# Designing a minibinder against the ribonuclease P protein component

The most distinctive feature of this site is a tyrosine on a strand, set beside a phenylalanine on a helix and ringed by arginines. A binder here has to satisfy greasy, aromatic and strongly positive surfaces at once. The target is the ribonuclease P protein component from a Bacillota bacterium, a protein that helps an RNA enzyme mature transfer RNA. All structures here were computed, and each effect was inferred by comparing how a predictive model rated the modelled interfaces; nothing was measured.

Target sequence: MGLPREMRLRRGADYRRAFAYGRRKANRLLTLYYLKNDQRVSRVGLVLGRRVGNAVQRNKVRRRLQEILRGRWNEIKDGRDLVLVVRKEAKDADFRQLAQAVADLTARAGLTKGDQDGMDDGSLEVDGGRP

Starting binder sequence: DEDFEDIYKKIFKGGSKDYEEKFEELFKKQVKEIVKDEDLDADEVEERLEDLKERAKKKFINMAKALKDASDEDVEKYLKEFGGSLKFEIYLEL

Here is the predicted structure of the unmutated complex.
Amino acid sequence: MGLPREMRLRRGADYRRAFAYGRRKANRLLTLYYLKNDQRVSRVGLVLGRRVGNAVQRNKVRRRLQEILRGRWNEIKDGRDLVLVVRKEAKDADFRQLAQAVADLTARAGLTKGDQDGMDDGSLEVDGGRP
Amino acid sequence: DEDFEDIYKKIFKGGSKDYEEKFEELFKKQVKEIVKDEDLDADEVEERLEDLKERAKKKFINMAKALKDASDEDVEKYLKEFGGSLKFEIYLEL
Repeated sequence: MGLPREMRLRRGADYRRAFAYGRRKANRLLTLYYLKNDQRVSRVGLVLGRRVGNAVQRNKVRRRLQEILRGRWNEIKDGRDLVLVVRKEAKDADFRQLAQAVADLTARAGLTKGDQDGMDDGSLEVDGGRP
Repeated sequence: DEDFEDIYKKIFKGGSKDYEEKFEELFKKQVKEIVKDEDLDADEVEERLEDLKERAKKKFINMAKALKDASDEDVEKYLKEFGGSLKFEIYLEL
């Protein structure tokens, strides 16, 4: 059993909204899409494609990411949907490297509690200026 | 860095109704962005996405026909969500 049900982004529609409207940050191992949701809690979904490896490797990376996210979830701002897309380089990453990659993205996205609310943390619609 | 909203305005307000050609531009741009960001082999990706591309093209054309009488706001929303759906499917396929 990975993440608690209330932490999981489970509906395809919610993933599509994150990809359509979300802000994006990336590093060597992961890409993060994130946006404000209309819930009281934050949710996270993982996307692991075939480039991450076979089913055994994908399950291994998934479990590590779930453990990392579970361990730091109380530090994440409420009311955000997060989608982590796992890059091919993550197939060979150990636990510490994955944890650092998650910490890097959440910090750069302004998603840690105590960060200033603003344009990067998904609390505003895109750029406010409208195209 | 063009988003689907800008591409839609070029396609539908520019007077061209070659929906297949416009889908090709959208799909190529989306795939190129992911291939570059993920450091993937473009030729391999193109082959792997062939079936997805055909299904997505049909959806795009049906959407475009269904939206000819829709408000500009609804069209922009639909196009953006189509782009999100396409990106999700590409990430899963690759």

The tyrosine is the target's Tyr33, and its neighbour is Phe19. In the starting model, the binder's helix 4 covered this patch: Phe88 packed on Tyr15 and Phe19, while Tyr91 packed on Phe19, Tyr33 and Val85 and hydrogen-bonded to Tyr33. Helix 2 faced the positive rim, with Asp37 salt-bridged to the target's Arg24 and Glu38 to its Arg51. The binder's Arg48, on helix 3, sat close to the target's Arg50, like charge near like charge.

## 1. Glu5Asn with Glu81Asp

The first mutant carried two swaps. Glu5, on helix 1, had no steady contact with the target. Glu81, on helix 4, packed on the target's Tyr21 and hydrogen-bonded to it.

Once both swaps were made, the binder was predicted to grip the target far more loosely than the working design did. The model gave no dependable placement, so no new contacts can be read. Asp keeps the charge of Glu but is shorter, which may have cost reach toward Tyr21. The working design stayed as it was.

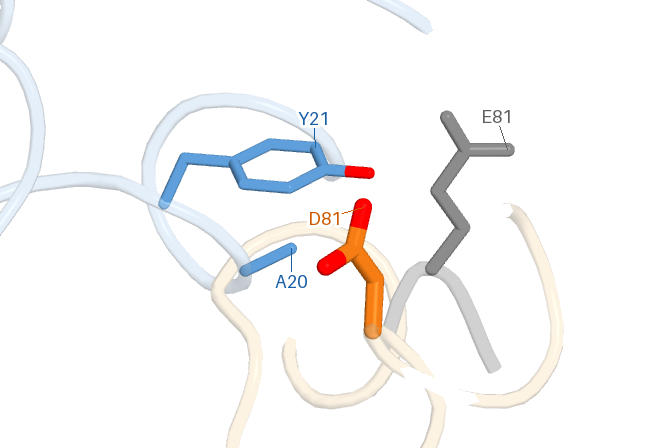
Glu81Asp laid onto the earlier design's pose, with the old side chain in gray, the new one in orange and the target's Ala20 and Tyr21 in blue. Each close-up shows one of several predicted models, with close polar atoms joined by dashes; the discussion ignores those that don't recur across predictions.

## 2. Glu5Met with Leu94Phe

Here Glu5, still without a target contact, became Met. Leu94, in the loop at the binder's end, became Phe; its listed contact was a backbone-to-backbone hydrogen bond with the target's Arg51.

With these swaps in the binder, predicted binding to the target went down sharply. Again the pose could not be trusted. Since Leu94 made its listed contact through backbone, the contacts do not explain why a new side chain would matter so much. Neither swap was kept.

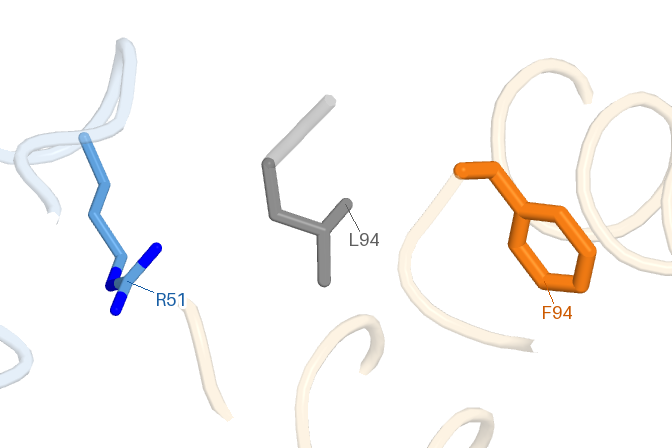
Leu94Phe laid onto the earlier design's pose, near the target's Arg51.

## 3. Glu38Leu with Ser85Gly and Phe88Leu

This mutant changed three contacting residues. Glu38 held a salt bridge with the target's Arg51 and packed on Arg87. Ser85 packed on Arg16, and Phe88 on Tyr15 and Phe19.

The triple variant, scored against the target, showed a predicted gain in affinity. Leu38 still packed on Arg51, without the salt bridge, and Gly85 made only slight contact with Arg16. Leu88 kept Tyr15 and Phe19 and added Val47. Elsewhere, the binder's Glu93 gained a salt bridge with the target's Arg50. Leu88's greasy side chain suits Val47, but the gain cannot be assigned to any one swap. All three were carried forward.

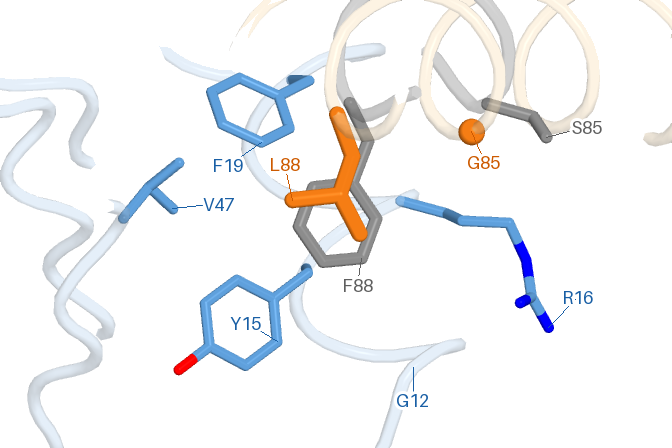
Phe88Leu and Ser85Gly beside the target's Tyr15, Arg16, Phe19 and Val47.

## 4. Glu33Tyr with Tyr91Trp and Leu94Tyr

Glu33, on helix 2, had no steady target contact. Tyr91 packed on the target's Phe19, Tyr33 and Val85, hydrogen-bonded to Tyr33, and used its backbone to hydrogen-bond to Arg51. Leu94 paired backbone to backbone with Arg51.

According to the prediction, this variant bound the target far worse than the working design. No reliable pose emerged, so the cause cannot be placed at any one of the three positions. The working design was unchanged.

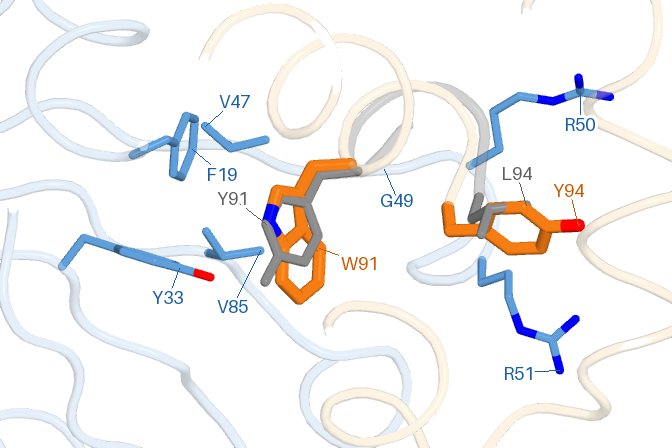
Tyr91Trp and Leu94Tyr near the target's Phe19, Tyr33, Arg51 and Val85.

## 5. Glu33Trp with Gly84Tyr

Glu33 was swapped again, this time to Trp. Gly84, on helix 4, lay lightly against the target's Arg16, Phe19 and Ala20, and became Tyr.

The pair appeared strongly detrimental to predicted binding. Yet Tyr84 packed on all three of those target residues, and the binder's Leu40 newly packed on Arg51. Trp33 made only faint contact with Arg24 and Tyr33, while Lys80 lost its packing on Tyr21. The extra contacts do not explain the large loss; possibly the bulky Tyr fit poorly where Gly had been. Both swaps were dropped.

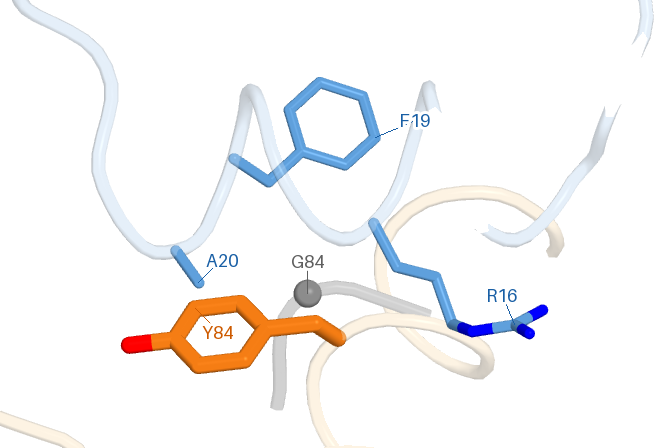
Gly84Tyr against the target's Arg16, Phe19 and Ala20.

## 6. Asp37Gly with Lys87Glu

Asp37 held a salt bridge with the target's Arg24 and a backbone hydrogen bond to Arg87. Lys87, on helix 4, packed on Phe19 and Tyr33.

Once the two swaps were in place, the binder was predicted to grip the target far more loosely than the working design did. The model offered no trustworthy pose. Gly has no charge to offer Arg24, a likely part of the loss, though Lys87Glu was changed alongside it. The working design stood.

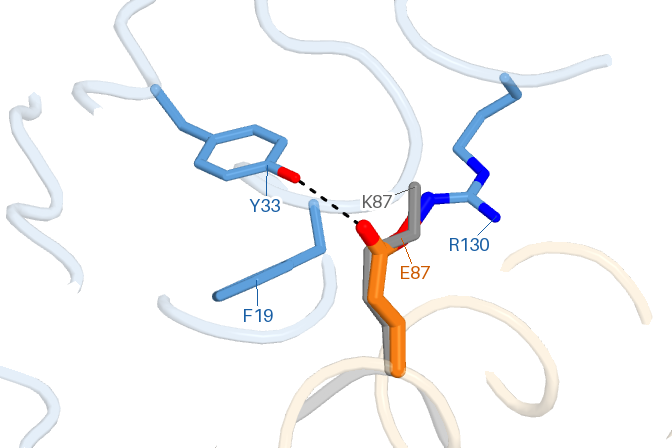
Lys87Glu near the target's Phe19, Tyr33 and Arg130.

## 7. Leu38Phe with Glu93Lys

Leu38 packed on the target's Arg51. Glu93, near the end of helix 4, was salt-bridged to Arg50.

With these swaps in the binder, predicted binding to the target went down sharply. Phe38 still packed on Arg51, but Lys93 made only marginal contact with Arg50. Placing a positive charge near an arginine probably hurt, although the two swaps were not separated. Neither was kept.

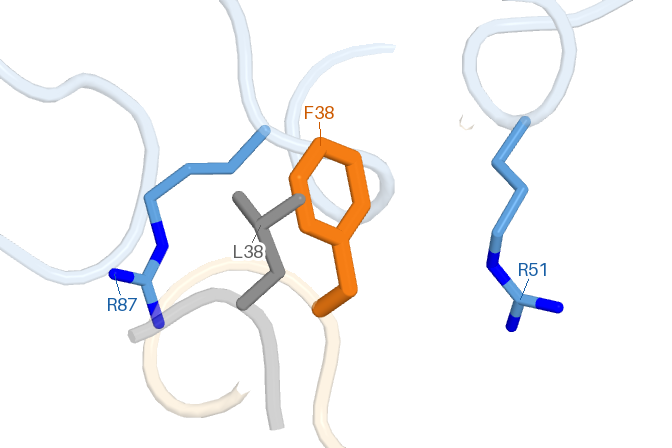
Leu38Phe beside the target's Arg51 and Arg87.

## 8. Leu88Met with Tyr91Trp and Leu92Ile

All three swaps sat on helix 4. Leu88 packed on the target's Tyr15, Phe19 and Val47, and Leu92 on Val47. Tyr91 packed on Phe19, Tyr33 and Val85, with a hydrogen bond to Tyr33 and a backbone one to Arg51.

The variant, scored against the target, showed a large predicted loss in affinity. Met88 and Ile92 both lost Val47, though Ile92 gained a backbone-to-backbone hydrogen bond with Arg50. Trp91 kept its hydrogen bond to Tyr33 but lost the packing there and the backbone bond to Arg51. Leu40 picked up packing on Arg51 as Leu38 lost it. Thinner greasy contact is a plausible reason, shared among the swaps. The working design did not change.

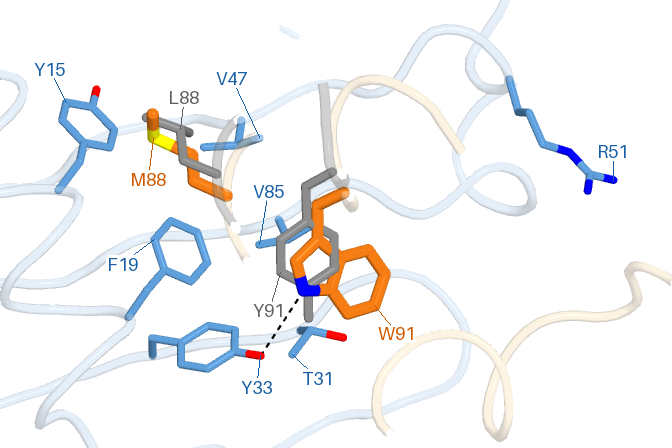
Tyr91Trp and Leu88Met among the target's Tyr15, Phe19, Tyr33, Val47 and Val85.

## 9. Glu2Ile with Leu88Phe

Glu2, in the loop at the binder's start, had no steady target contact. Leu88, packed on Tyr15, Phe19 and Val47, was returned to the Phe of the starting design.

According to the prediction, this variant bound the target far worse than the working design. Phe88 packed on the same three target residues, and Ile2 still had no steady contact, so the contacts do not explain the drop. The result is consistent with Leu suiting position 88 better than Phe, but Glu2Ile came along too. Leu88 and Glu2 remained.

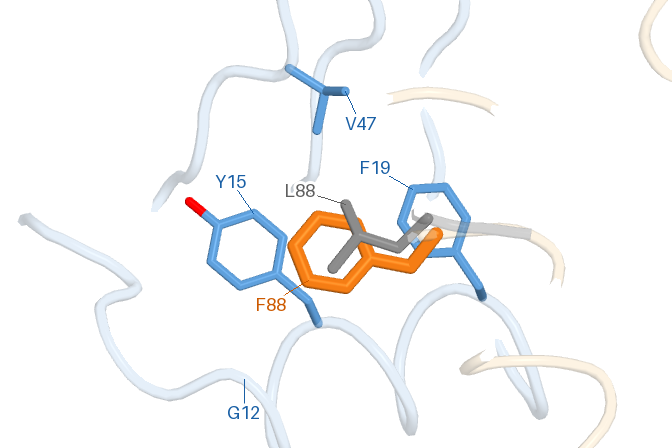
Leu88Phe near the target's Tyr15, Phe19 and Val47.

## 10. Asp39Asn with Arg48Glu

Asp39, in the loop after helix 2, was only lightly in contact with the target's Lys88. Arg48, on helix 3, was just within touch of Arg50.

The pair appeared beneficial to predicted binding. Glu48 formed a salt bridge with the target's Arg51, and Asn39 made a backbone hydrogen bond to Lys88. Asp37 gained packing on Thr31, while Leu38 shifted its packing from Arg51 to Arg87 and Leu40 took up Arg51. Tyr91 lost its backbone bond to Arg51. Replacing a positive side chain with a negative one near arginines is the likeliest help, though the swaps came together. Both were carried forward.

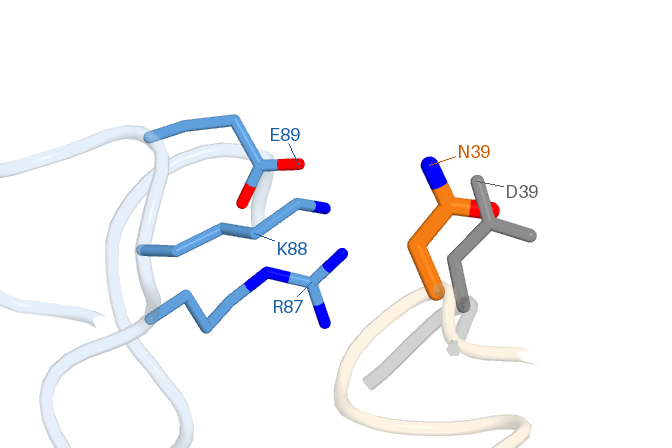
Asp39Asn near the target's Arg87, Lys88 and Glu89.

## 11. Glu5Asn with Lys36Ser and Asp37Gly

Glu5 and Lys36 had no steady target contacts. Asp37 now held salt bridges with the target's Arg24 and Arg87, packed on and hydrogen-bonded to Thr31, and made a backbone hydrogen bond to Arg87.

Once these swaps were made, the binder was predicted to grip the target far more loosely than the working design did. Gly37 kept only the backbone bond. Asn39, Glu81 and Leu94 also lost contacts, with Lys88, Tyr21 and Arg51 respectively. Losing the negative charge between two arginines probably contributed. The swaps were dropped.

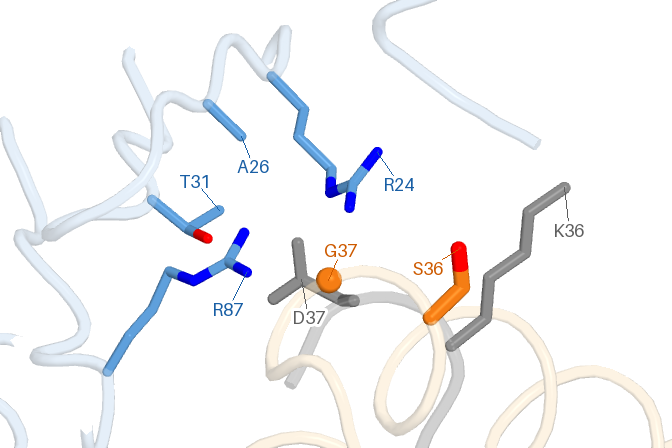
Asp37Gly and Lys36Ser near the target's Arg24, Thr31 and Arg87.

## 12. Asp37Tyr with Lys87Met

Asp37 had the same contacts as before. Lys87 packed on the target's Phe19.

With these swaps in the binder, predicted binding to the target went down sharply. Tyr37 packed on and hydrogen-bonded to Arg24 and kept the backbone bond to Arg87, but formed no salt bridge. Met87 packed on Phe19 and Tyr33. Tyr's neutral side chain probably could not replace Asp's charge. The working design stayed.

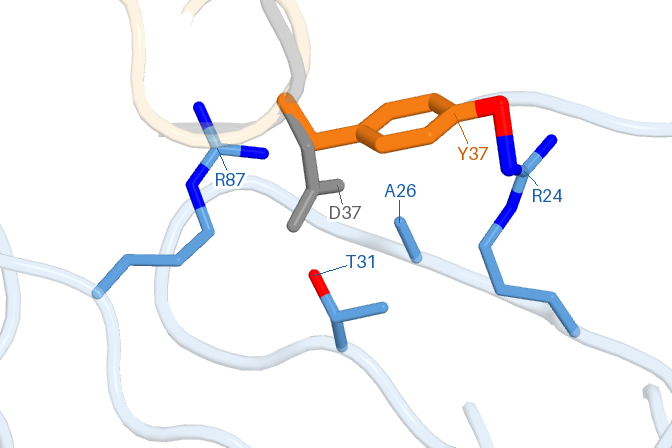
Asp37Tyr near the target's Arg24, Thr31 and Arg87.

## 13. Asp37Gly with Glu76Phe

Asp37, with its salt bridges to Arg24 and Arg87, was again swapped to Gly. Glu76, on helix 4, had no steady target contact.

The variant, scored against the target, showed a large predicted loss in affinity. Gly37 again kept only its backbone bond to Arg87, Asn39 lost its bond to Lys88, and Phe76 reached nothing steadily. The missing charge at 37 is again the likeliest reason. Neither swap was retained.

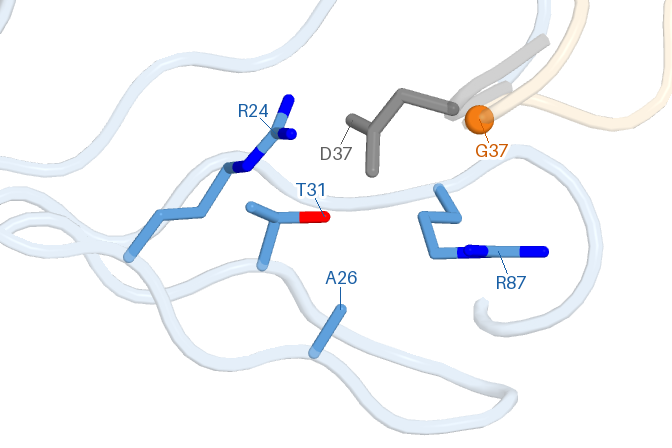
Asp37Gly near the target's Arg24, Thr31 and Arg87.

## 14. Glu5Ser with Lys87Glu

Glu5 had no steady target contact, and Lys87 packed on Phe19.

According to the prediction, this variant bound the target worse than the working design, a plain loss. Glu87 packed on Phe19 and Tyr33 and even hydrogen-bonded to Tyr33, while Asn39 lost its backbone bond to Lys88. The gains at 87 do not explain the decline. Lys87 and Glu5 were kept.

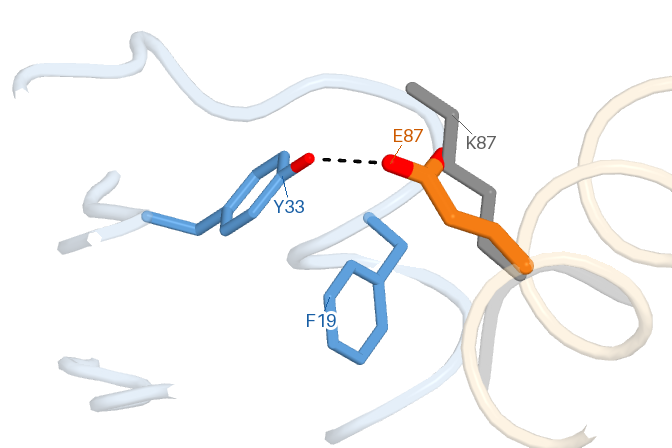
Lys87Glu beside the target's Phe19 and Tyr33.

## 15. Ile7Thr with Asp72Glu

Ile7, on helix 1, and Asp72, on helix 4, both lacked steady target contacts.

The pair appeared inconsequential for predicted binding. Thr7 and Glu72 made no steady contacts either, which fits the flat result. The working design was left alone.

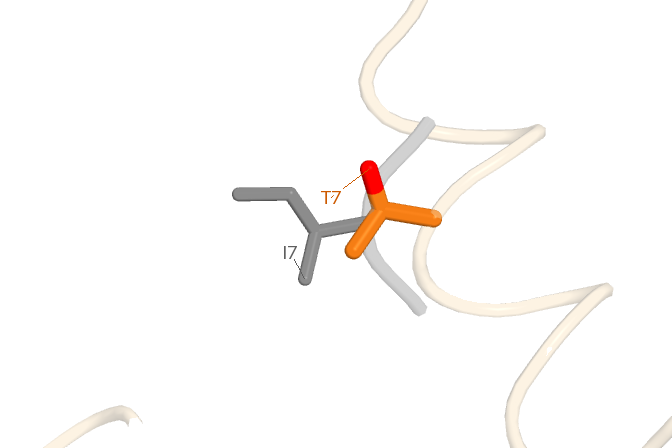
Ile7Thr, with no target residue close enough to be drawn.

## 16. Asn39Leu with Tyr91Arg

Asn39 made a backbone hydrogen bond to the target's Lys88. Tyr91 packed on Phe19, Tyr33 and Val85 and hydrogen-bonded to Tyr33.

Once both swaps were made, the binder was predicted to grip the target far more loosely than the working design did. No pose could be relied on. Arg91 gives up an aromatic ring and adds positive charge to an already positive site, a probable handicap. Both swaps were rejected.

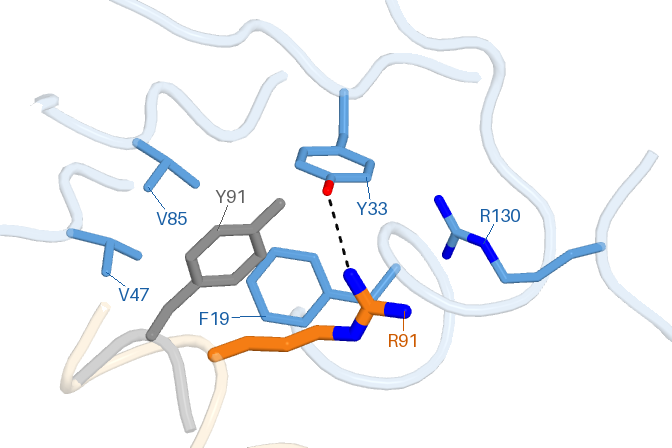
Tyr91Arg near the target's Phe19, Tyr33, Val47 and Val85.

## 17. Lys36Ser with Asp72Glu and Glu93Phe

Lys36 and Asp72 had no steady target contacts. Glu93 was salt-bridged to the target's Arg50.

With these swaps in the binder, predicted binding to the target went down sharply. Phe93 made only slight contact with Arg50, and both Asn39 and Leu40 lost contact with Lys88. The lost negative charge beside Arg50 is the likely reason. The working design remained the one from mutant 10.

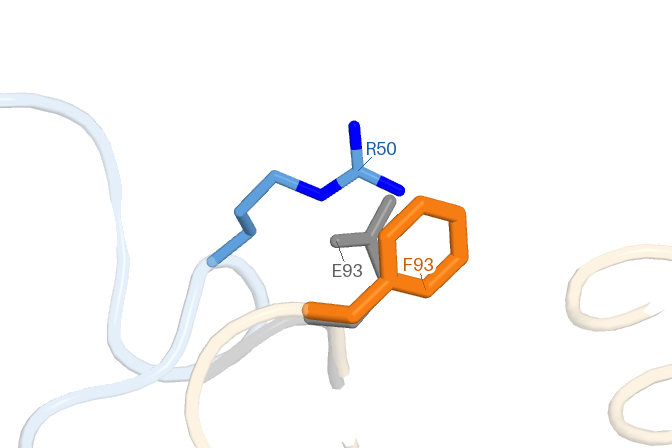
Glu93Phe near the target's Arg50.

## The best design

The best design was therefore mutant 10, carrying Glu38Leu, Asp39Asn, Arg48Glu, Ser85Gly and Phe88Leu. It was predicted to bind far better than the starting design, with a confidently modelled interface.

Best binder sequence: DEDFEDIYKKIFKGGSKDYEEKFEELFKKQVKEIVKDLNLDADEVEEELEDLKERAKKKFINMAKALKDASDEDVEKYLKEFGGGLKLEIYLEL

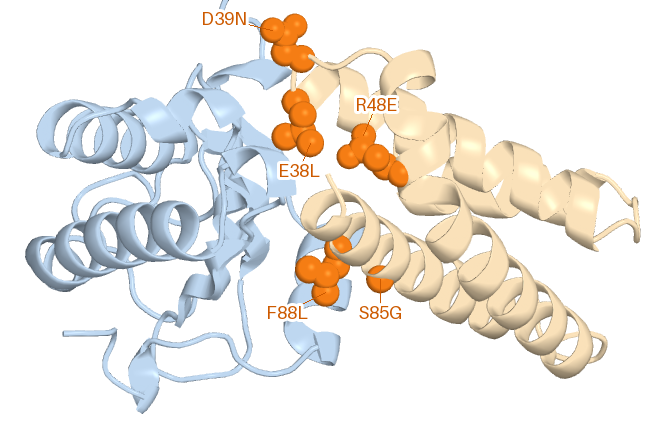
The whole complex, target in pale blue and binder in pale orange, with side chains that differ from the start as orange spheres.

## What this target wants from a binder

The predictions favor negative side chains facing the arginines. Asp37 served Arg24 and Arg87, and every mutant that replaced it, with Gly or Tyr, lost heavily. Glu93 served Arg50, and both Lys and Phe there came with large losses. Glu48 paired with Arg51 in a mutant that gained. Partner swaps were always present, so these lessons are strong hints, not proofs.

The greasy patch favors Leu88 over Phe or Met, and Tyr91 over Trp or Arg, with the same caution. Leu92 belongs to this patch too, packing on Val47. Lys87 is best left alone, since no mutant that changed it improved.

Avoid adding positive charge near the arginines, and don't assume more contact means better binding: Gly84Tyr gained packing in a mutant that fell sharply. Leu94 also deserves restraint, as both aromatic replacements came with large losses. Positions away from the target, such as 7 and 72, look freer to vary, but they offered no gain.